# Reading a Mixed-Charge Strand: A Nanobody Against a URI-Domain Protein

## The site and the starting binder

The target is a putative endonuclease containing a URI domain, from Spongiibacter sp. IMCC21906; the sequence shown may be only one domain of it. Its chosen surface poses a mixed problem. A strand presents Tyr52, Tyr53, Glu54 and Ile55, and runs on into Leu56 and Glu57. Beside it lie helix residues of both charges, Arg65, Arg79 and Glu94, along with polar Gln61 and Gln83 and greasy Ile95. A binder has to match acids, bases and hydrophobic patches that sit close together.

The binder is a nanobody, which meets the target mainly through three loops, CDR1 to CDR3. Residues are numbered sequentially along each chain, not by an antibody scheme. Every structure and every binding outcome here is computed; nothing has been measured.

Target sequence: MKIAAIYILYDPSAGGRLYLDATADLQKRLWAHKHAPPNHAIRSLPEHTLVYYEILENMHQALMRKREIKQSGSHTNIRMIKQSNPEWRDLSAEIAKQAGAVHPNPLT

Starting binder sequence: EVQLVESGGGLVQTGDSLRLSCAASGSISIKYTAAWFRQAPGKQRELVARVYPSDETNYADFAKVRFTISRDTAKQTVYLQMSSLRPEDTAVYYCAVYYNIRRYWGQGTQVTVSS

Co-folded model of the target and the binder:
């Protein structure tokens, strides 16, 4: 089962920019940010750090959540990261550990 | 190995309050998204409340005023405080935790609200 999420990437190569997006498949999207060729639809961020993510039931909920965060003001991303990941650690390792099978769930 | 164990359900009267608890055991962290769902007989399981890693919360319309989700990461426990209970709140209540990009469910606890 694909894992829908919102996530925030920190890109030190772009002067410390934060990138917020939603996806229907978190693992696939993170791989694409690392490895996408220059002309790909997904922005290439090979030096990024995954600093925040929320797992959601489906893509619709992920899109609604992204919209809610963007409407909450310019400092919301930083507040969310500081509350959940105050050391700004790269969370990619825990995503890689979870690369096992995901069984269907009747909630969606 | 991860287990979620709900407790605090039971038979109560209209207008009563209950606090449900969901204890996580094993190497799980409840610091990520946690939620409560419920399922009444013959109905689909539905979201009651969700808490994000940011500690922001999200509620179903029926729960917004009467229910509060919270968690205590030191005790590895997620709570649902239910107030002003009504017969239509009668259901099995399930805890869910999203850890390591997987969703874990508890066994459920029965809440029955009599008229």

In the starting model, binder Arg50 forms a salt bridge with target Glu57. Binder Glu56 pairs with target Arg65 and Arg79 but also sits near the like-charged Glu54. Binder Ile101 lies against target Ile55 and Ile95. This design is the first parent.

## One look at each loop

The first variant carries two CDR1 mutations, lysine 31 to tyrosine and threonine 33 to isoleucine. For binding to the target, the pair is predicted to be strongly harmful, so the parent stays. In the parent, Lys31 only grazes target Ser84, and Thr33 sits lightly against Glu54 and Ile55. The variant yields no reliable model of the complex, so there are no new contacts to compare. Two bulkier, uncharged side chains may fit this polar edge poorly, but the data can't say which one matters more.

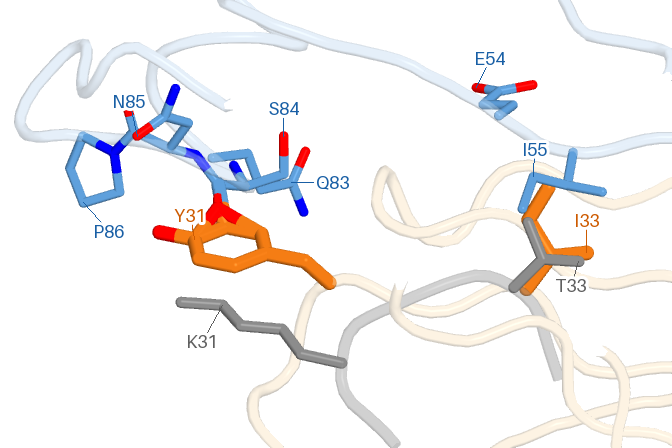
Lysine 31 to tyrosine and threonine 33 to isoleucine near target Glu54, Ile55, Gln83 and Ser84, with the old side chains in gray, the new ones in orange and the target's residues in blue. Here and below, any dashes link polar atoms that lie close in one sampled model; some don't hold up in repeat predictions, and the text doesn't count them.

The next mutation is tyrosine 52 to tryptophan, in CDR2. Following it, this binder is expected to bind the target less tightly, and the parent is kept. Tyr52 of the binder rests on target Glu54, Leu56 and Arg65, a mixed surface where an aromatic ring with a polar end seems at home. Tryptophan is also aromatic, but it is larger and no dependable pose emerges for it. Its extra bulk is a plausible reason.

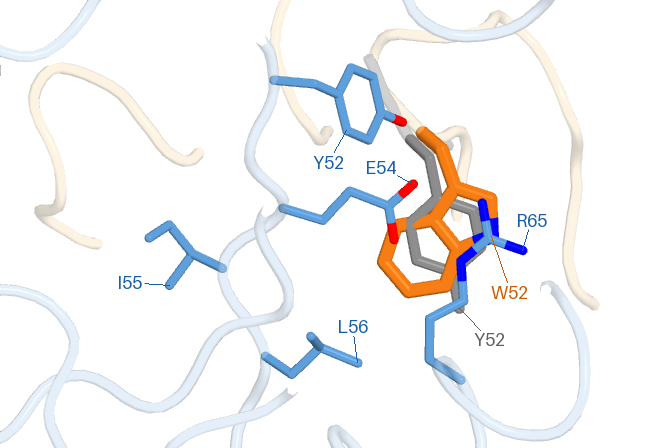
Tyrosine 52 to tryptophan, drawn with target Glu54, Leu56 and Arg65.

Isoleucine 101 to glutamine, in CDR3: a worse binder, by prediction. The parent again stands. Ile101 sits against target Gln27, Ile55 and Ile95, and its backbone hydrogen-bonds to Gln98. With glutamine the model of the complex is no longer trustworthy. The likely cost is polarity, since a polar side chain is a poor partner for two isoleucines.

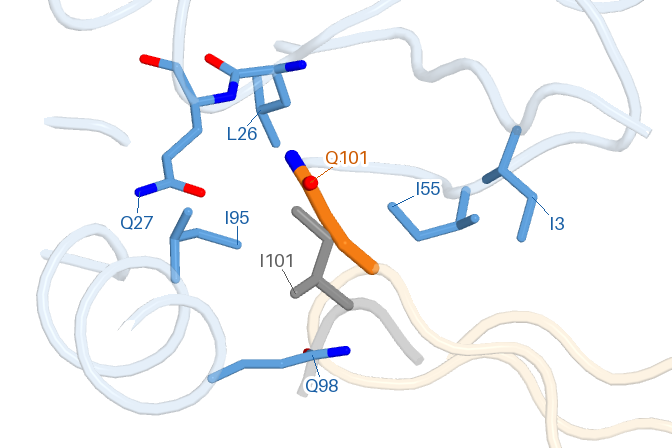
Isoleucine 101 to glutamine, drawn with target Gln27, Ile55, Ile95 and Gln98.

## The arginine pair and the isoleucine patch

This variant combines glutamate 56 to aspartate in CDR2 with isoleucine 101 to leucine in CDR3. For binding to the target, the two together are predicted to be beneficial, and both are carried forward in a new parent. Asp56 keeps the salt bridges with target Arg65 and Arg79, while the close approach to Glu54 disappears. Leu101 now touches Ile3, Gln27 and Ala99. Elsewhere, Ser54 gains a hydrogen bond to target Tyr52, and Tyr98 settles against Glu57. Relief of the like-charge clash may help, but the two mutations are never separated, so neither can claim the gain.

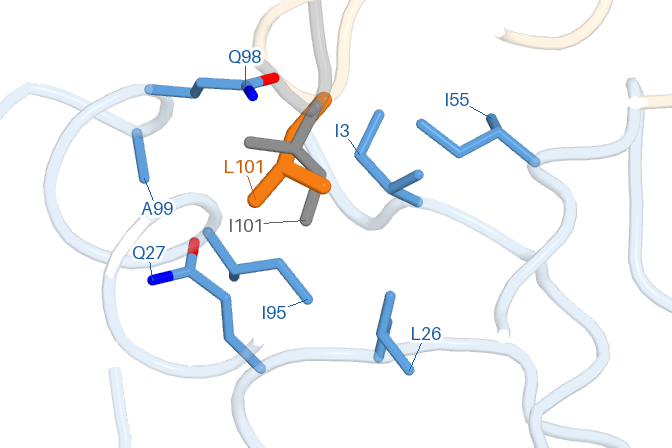
Isoleucine 101 to leucine, drawn with target Ile3, Gln27, Ile55, Ile95 and Ala99.

Next comes aspartate 55 to glutamate, in CDR2. Following this mutation, the binder is modelled to bind about as tightly as the parent, which is retained. Asp55 hydrogen-bonds to target Gln83 and lies against it; the longer Glu55 has only a faint contact there. The charge is unchanged, and the result suggests that this contact with Gln83 carries little weight in the prediction.

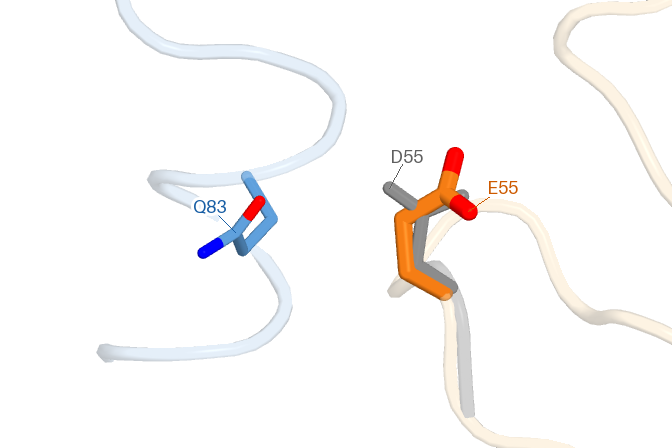
Aspartate 55 to glutamate, drawn with target Gln83.

Asparagine 100 to aspartate, in CDR3: no real change in predicted binding, and the parent stays. Asn100 lies on target Gln98 and makes a backbone hydrogen bond to it. Asp100 loses both and lies loosely near Tyr53, Glu94 and Ile95. The whole pose shifts: binder Tyr32 gives up its contacts with Tyr53 and Glu94, while binder Ile30 moves onto Tyr53. Gains and losses may roughly cancel, though the contacts don't settle it.

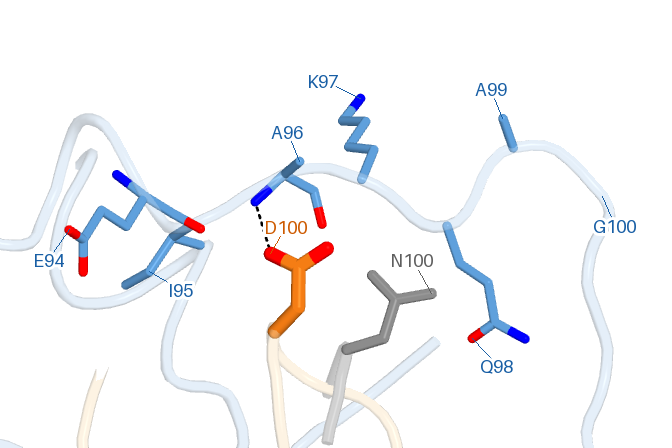
Asparagine 100 to aspartate, drawn with target Glu94, Ile95 and Gln98.

Two CDR3 mutations come together here, tyrosine 98 to leucine and leucine 101 to valine. For binding to the target, the combination is predicted to be harmful, and neither mutation is kept. Tyr98 touches Ile55 and Glu57 and hydrogen-bonds to Glu57; Leu98 keeps only Ile55. Val101 still reaches Ile3 and gains Ile55, but loses Gln27 and Ala99. The pose also shifts, costing Tyr32 its contacts with Tyr53 and Glu94. Leucine cannot replace tyrosine's hydrogen bond, which may be part of the loss, but this variant alone does not divide the blame.

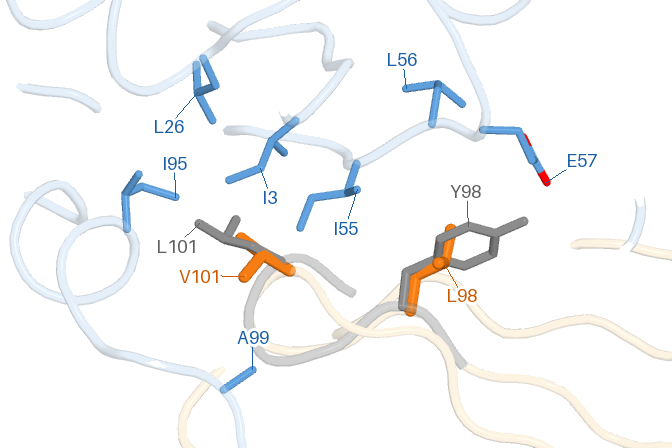
Leucine 101 to valine and tyrosine 98 to leucine, drawn with target Ile3, Ile55, Glu57 and Ala99.

Aspartate 56 to serine returns to CDR2. Following this mutation, the binder is predicted to bind the target far less tightly, so Asp56 remains in the parent. Its salt bridges with target Arg65 and Arg79 vanish, and Ser56 makes only slight contact with either. Neighboring Asp55 also loses its packing on Gln83. The simplest inference is charge: serine is small and polar, but it has no negative charge to offer two arginines.

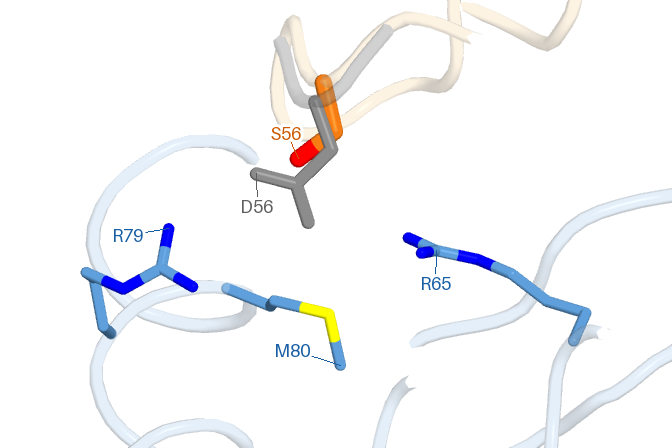
Aspartate 56 to serine, drawn with target Arg65 and Arg79.

## The tip of CDR3 and the backbone at Ile55

Tyrosine 99 to serine, in CDR3: a better binder, by prediction, and Ser99 enters the new parent. The contacts don't explain why. Tyr99 has only a marginal contact with target Gln98, and so does Ser99. The one other recorded change is a loss, the hydrogen bond between binder Ser54 and target Tyr52. A large aromatic side chain is evidently not needed here.

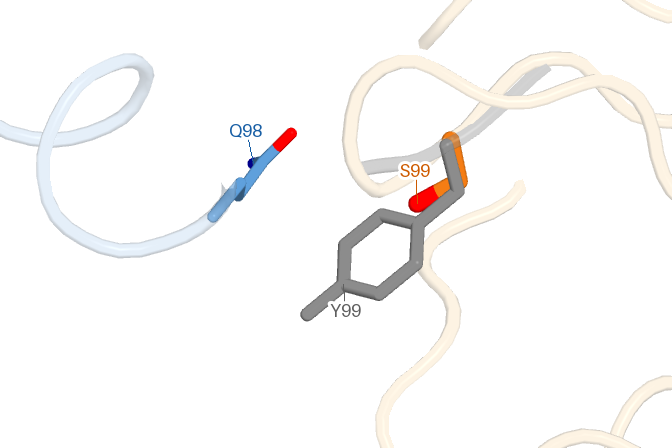
Tyrosine 99 to serine, drawn with target Gln98.

In CDR1, the mutation is threonine 33 to tyrosine. For binding to the target, it is predicted to be severely harmful, and Thr33 is retained. The threonine side chain hydrogen-bonds to the backbone of target Ile55; Tyr33 loses that bond and only skims Ile55. Around it, binder Phe37 leaves Glu57, binder Tyr52 leaves Leu56, and Tyr98 loses its hydrogen bond to Glu57. New contacts by Leu101 and Arg102 do not make up for this. Tyrosine also has a hydroxyl, so size is the likelier problem.

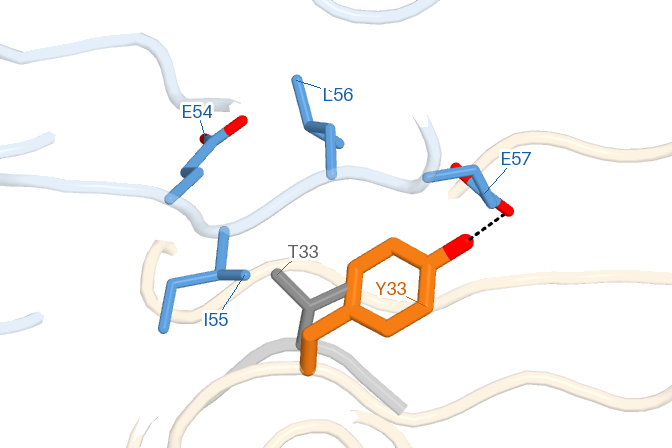
Threonine 33 to tyrosine, drawn with target Glu54, Ile55 and Glu57.

## Around Glu57 and its neighbors

Two CDR2 mutations are made at once, arginine 50 to lysine and serine 54 to asparagine. Following them, the binder is expected to bind the target far less tightly, and the parent is unchanged. Arg50 forms a salt bridge with target Glu57, hydrogen-bonds to Gln61 and lies on Leu56. Lys50 keeps only weak contact with Leu56 and Gln61. Asn54, by contrast, still touches Tyr52 and Met80 and adds a hydrogen bond to Gln83, while Thr33 loses its bond to Ile55. Lysine keeps the positive charge, so charge alone does not seem to secure this spot, though the paired mutation leaves some doubt.

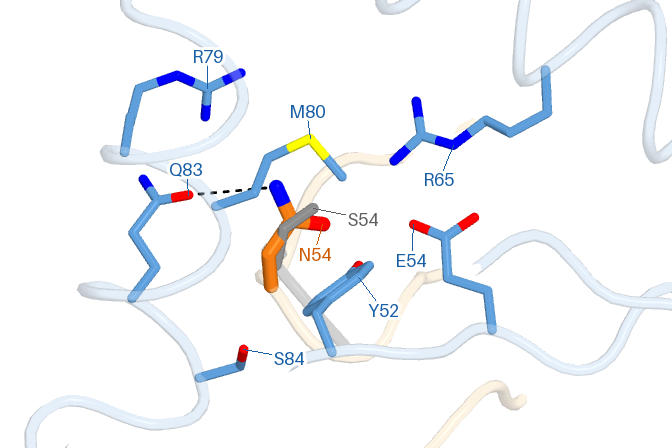
Serine 54 to asparagine, drawn with target Tyr52, Met80 and Gln83.

Arginine 103 to proline, in CDR3: no meaningful change in predicted binding, and Arg103 stays in the parent. It rests on target Glu57, whereas Pro103 has no lasting contact with the target. Leu101 also loses Gln27. Arg50 already pairs with Glu57, so a second positive residue nearby may add little.

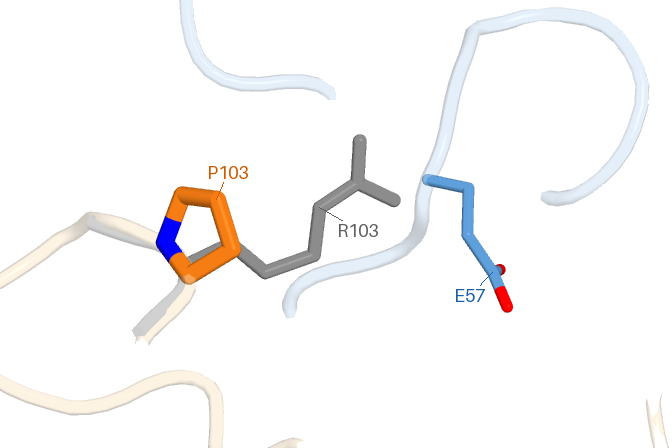
Arginine 103 to proline, drawn with target Glu57.

This variant tests position 50 alone, with arginine 50 to leucine. For binding to the target, the mutation is predicted to be harmful, and Arg50 is kept. Leu50 retains none of the contacts with Leu56, Glu57 or Gln61. Arg103 does form a salt bridge with Glu57 in its place, yet Phe37 and Tyr98 both move off that residue. An uncharged, greasy side chain is a poor match for an acid and a glutamine, and the substitute salt bridge appears not to make good the loss.

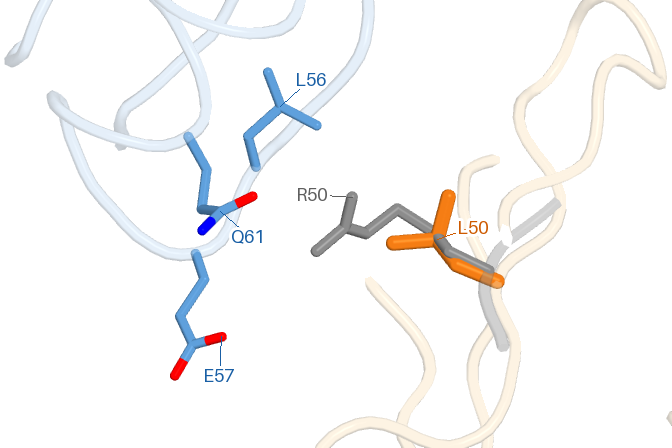
Arginine 50 to leucine, drawn with target Leu56, Glu57 and Gln61.

Tyrosine 52 to glutamate revisits the center of CDR2. Following this mutation, the binder is predicted to bind the target much less tightly, and Tyr52 is retained. The parent's tyrosine covers target Glu54, Leu56 and Arg65; the glutamate variant gives no confident model of the complex. A negative charge could in principle suit Arg65, but it would also face Glu54 and give up the ring that covers Leu56.

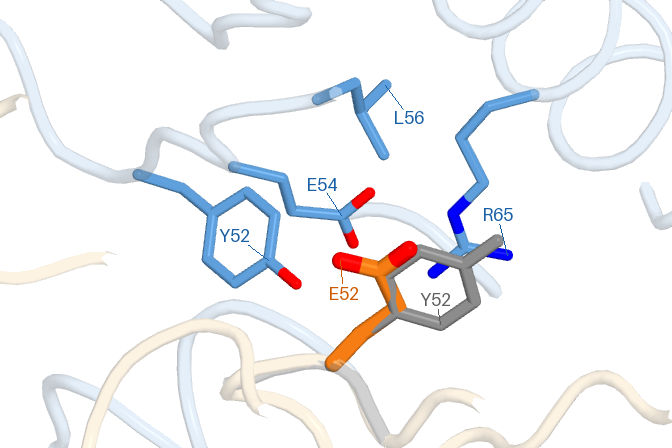
Tyrosine 52 to glutamate, with the variant laid onto the earlier design's pose and target Glu54, Leu56 and Arg65 drawn.

Arginine 103 to lysine: again about the same binding, by prediction, and the parent keeps arginine. Lys103 has only light contact with target Glu57 and Asn105, where Arg103 lies more fully on Glu57. As with proline, the prediction is nearly indifferent to what stands here.

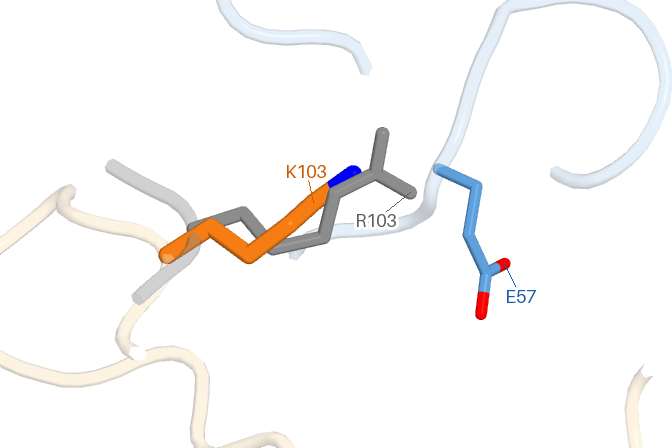
Arginine 103 to lysine, drawn with target Glu57.

## CDR3 against Ile55 and Ile95

Leucine 101 to valine now appears without a partner. For binding to the target, it is predicted to be harmful, and Leu101 stays. Leucine touches Gln27, Ile95, Gln98 and Ala99, and its backbone hydrogen-bonds to Gln98. Val101 keeps none of these and lies on Ile55 instead. Both side chains are hydrophobic, so valine's smaller size is the likely handicap.

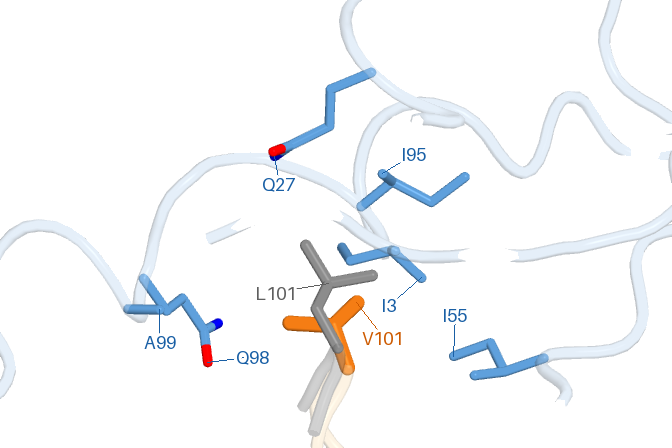
Leucine 101 to valine, drawn with target Gln27, Ile55, Ile95, Gln98 and Ala99.

The neighboring mutation is asparagine 100 to proline. Following it, the binder is predicted to bind the target far more tightly, and Pro100 joins the parent. The backbone hydrogen bond from Asn100 to target Gln98 is lost, but proline lies against Tyr53, Ile55 and Ile95. Binder Lys31 gains a salt bridge with Glu94, and Ser54 regains its hydrogen bond to target Tyr52. On the other side of the ledger, Tyr32 loses its hydrogen bond to Glu94, Phe37 leaves Glu57 and Leu101 leaves Gln27. A nonpolar ring suits this greasy patch better than a polar amide, which probably contributes to the gain.

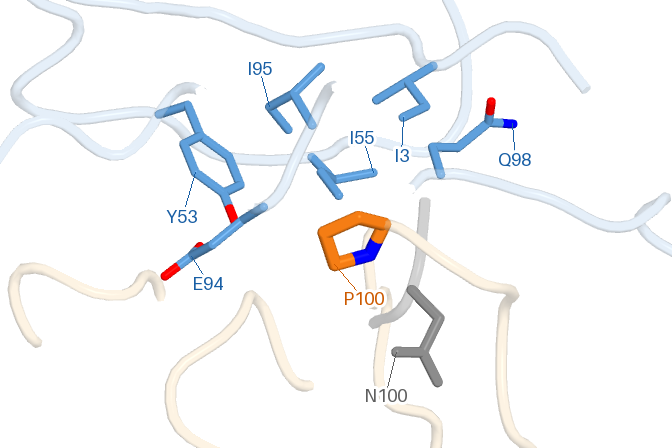
Asparagine 100 to proline, drawn with target Tyr53, Ile55, Glu94, Ile95 and Gln98.

This last parent is the best design overall, predicted to bind far better than the starting binder. It differs by five mutations: glutamate 56 to aspartate, tyrosine 99 to serine, asparagine 100 to proline, isoleucine 101 to leucine, and no others beyond these four positions.

Final binder sequence: EVQLVESGGGLVQTGDSLRLSCAASGSISIKYTAAWFRQAPGKQRELVARVYPSDDTNYADFAKVRFTISRDTAKQTVYLQMSSLRPEDTAVYYCAVYSPLRRYWGQGTQVTVSS

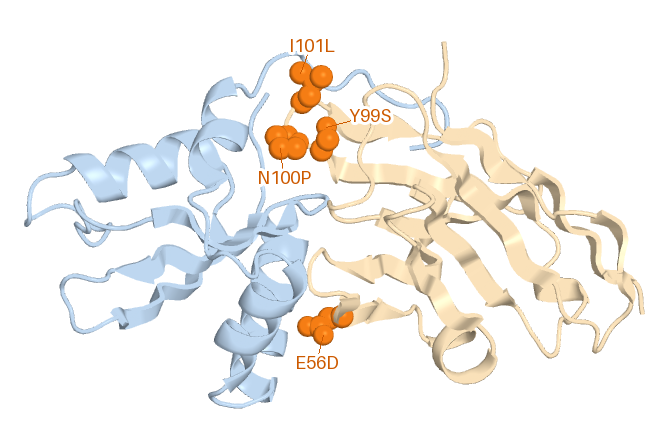
The whole final complex, with the target in pale blue, the binder in pale orange and the side chains that differ from the start as orange spheres.

## What this target wants from a binder

The predictions favor a negative charge at binder position 56, facing target Arg65 and Arg79. Serine there is far worse. Aspartate may be preferable to glutamate, but that change was only tried alongside another.

At position 50 they favor arginine, which reaches Glu57 and Gln61. Leucine is worse by itself, and lysine is far worse in company with a change at position 54. At position 52 they favor tyrosine over the bulkier tryptophan and, more strongly, over charged glutamate. At position 33 they favor a small threonine that can bond to the backbone of Ile55; tyrosine is much worse, and isoleucine fails alongside a change at position 31.

In CDR3, the patch around Ile55 and Ile95 calls for nonpolar side chains. Proline at position 100 is strongly favored over asparagine, while aspartate is no improvement. Position 101 wants a sizeable hydrophobic residue: glutamine is worse than isoleucine, and valine worse than leucine. Tyrosine at position 98 looks useful for Glu57, but was only replaced together with Leu101. Serine beats tyrosine at position 99 for reasons the contacts don't show.

Positions 55 and 103 appear forgiving, at least to the changes tried. What the predictions advise against is polar or undersized side chains facing the isoleucines, loss of charge opposite the arginines or Glu57, and added bulk at positions 33 and 52.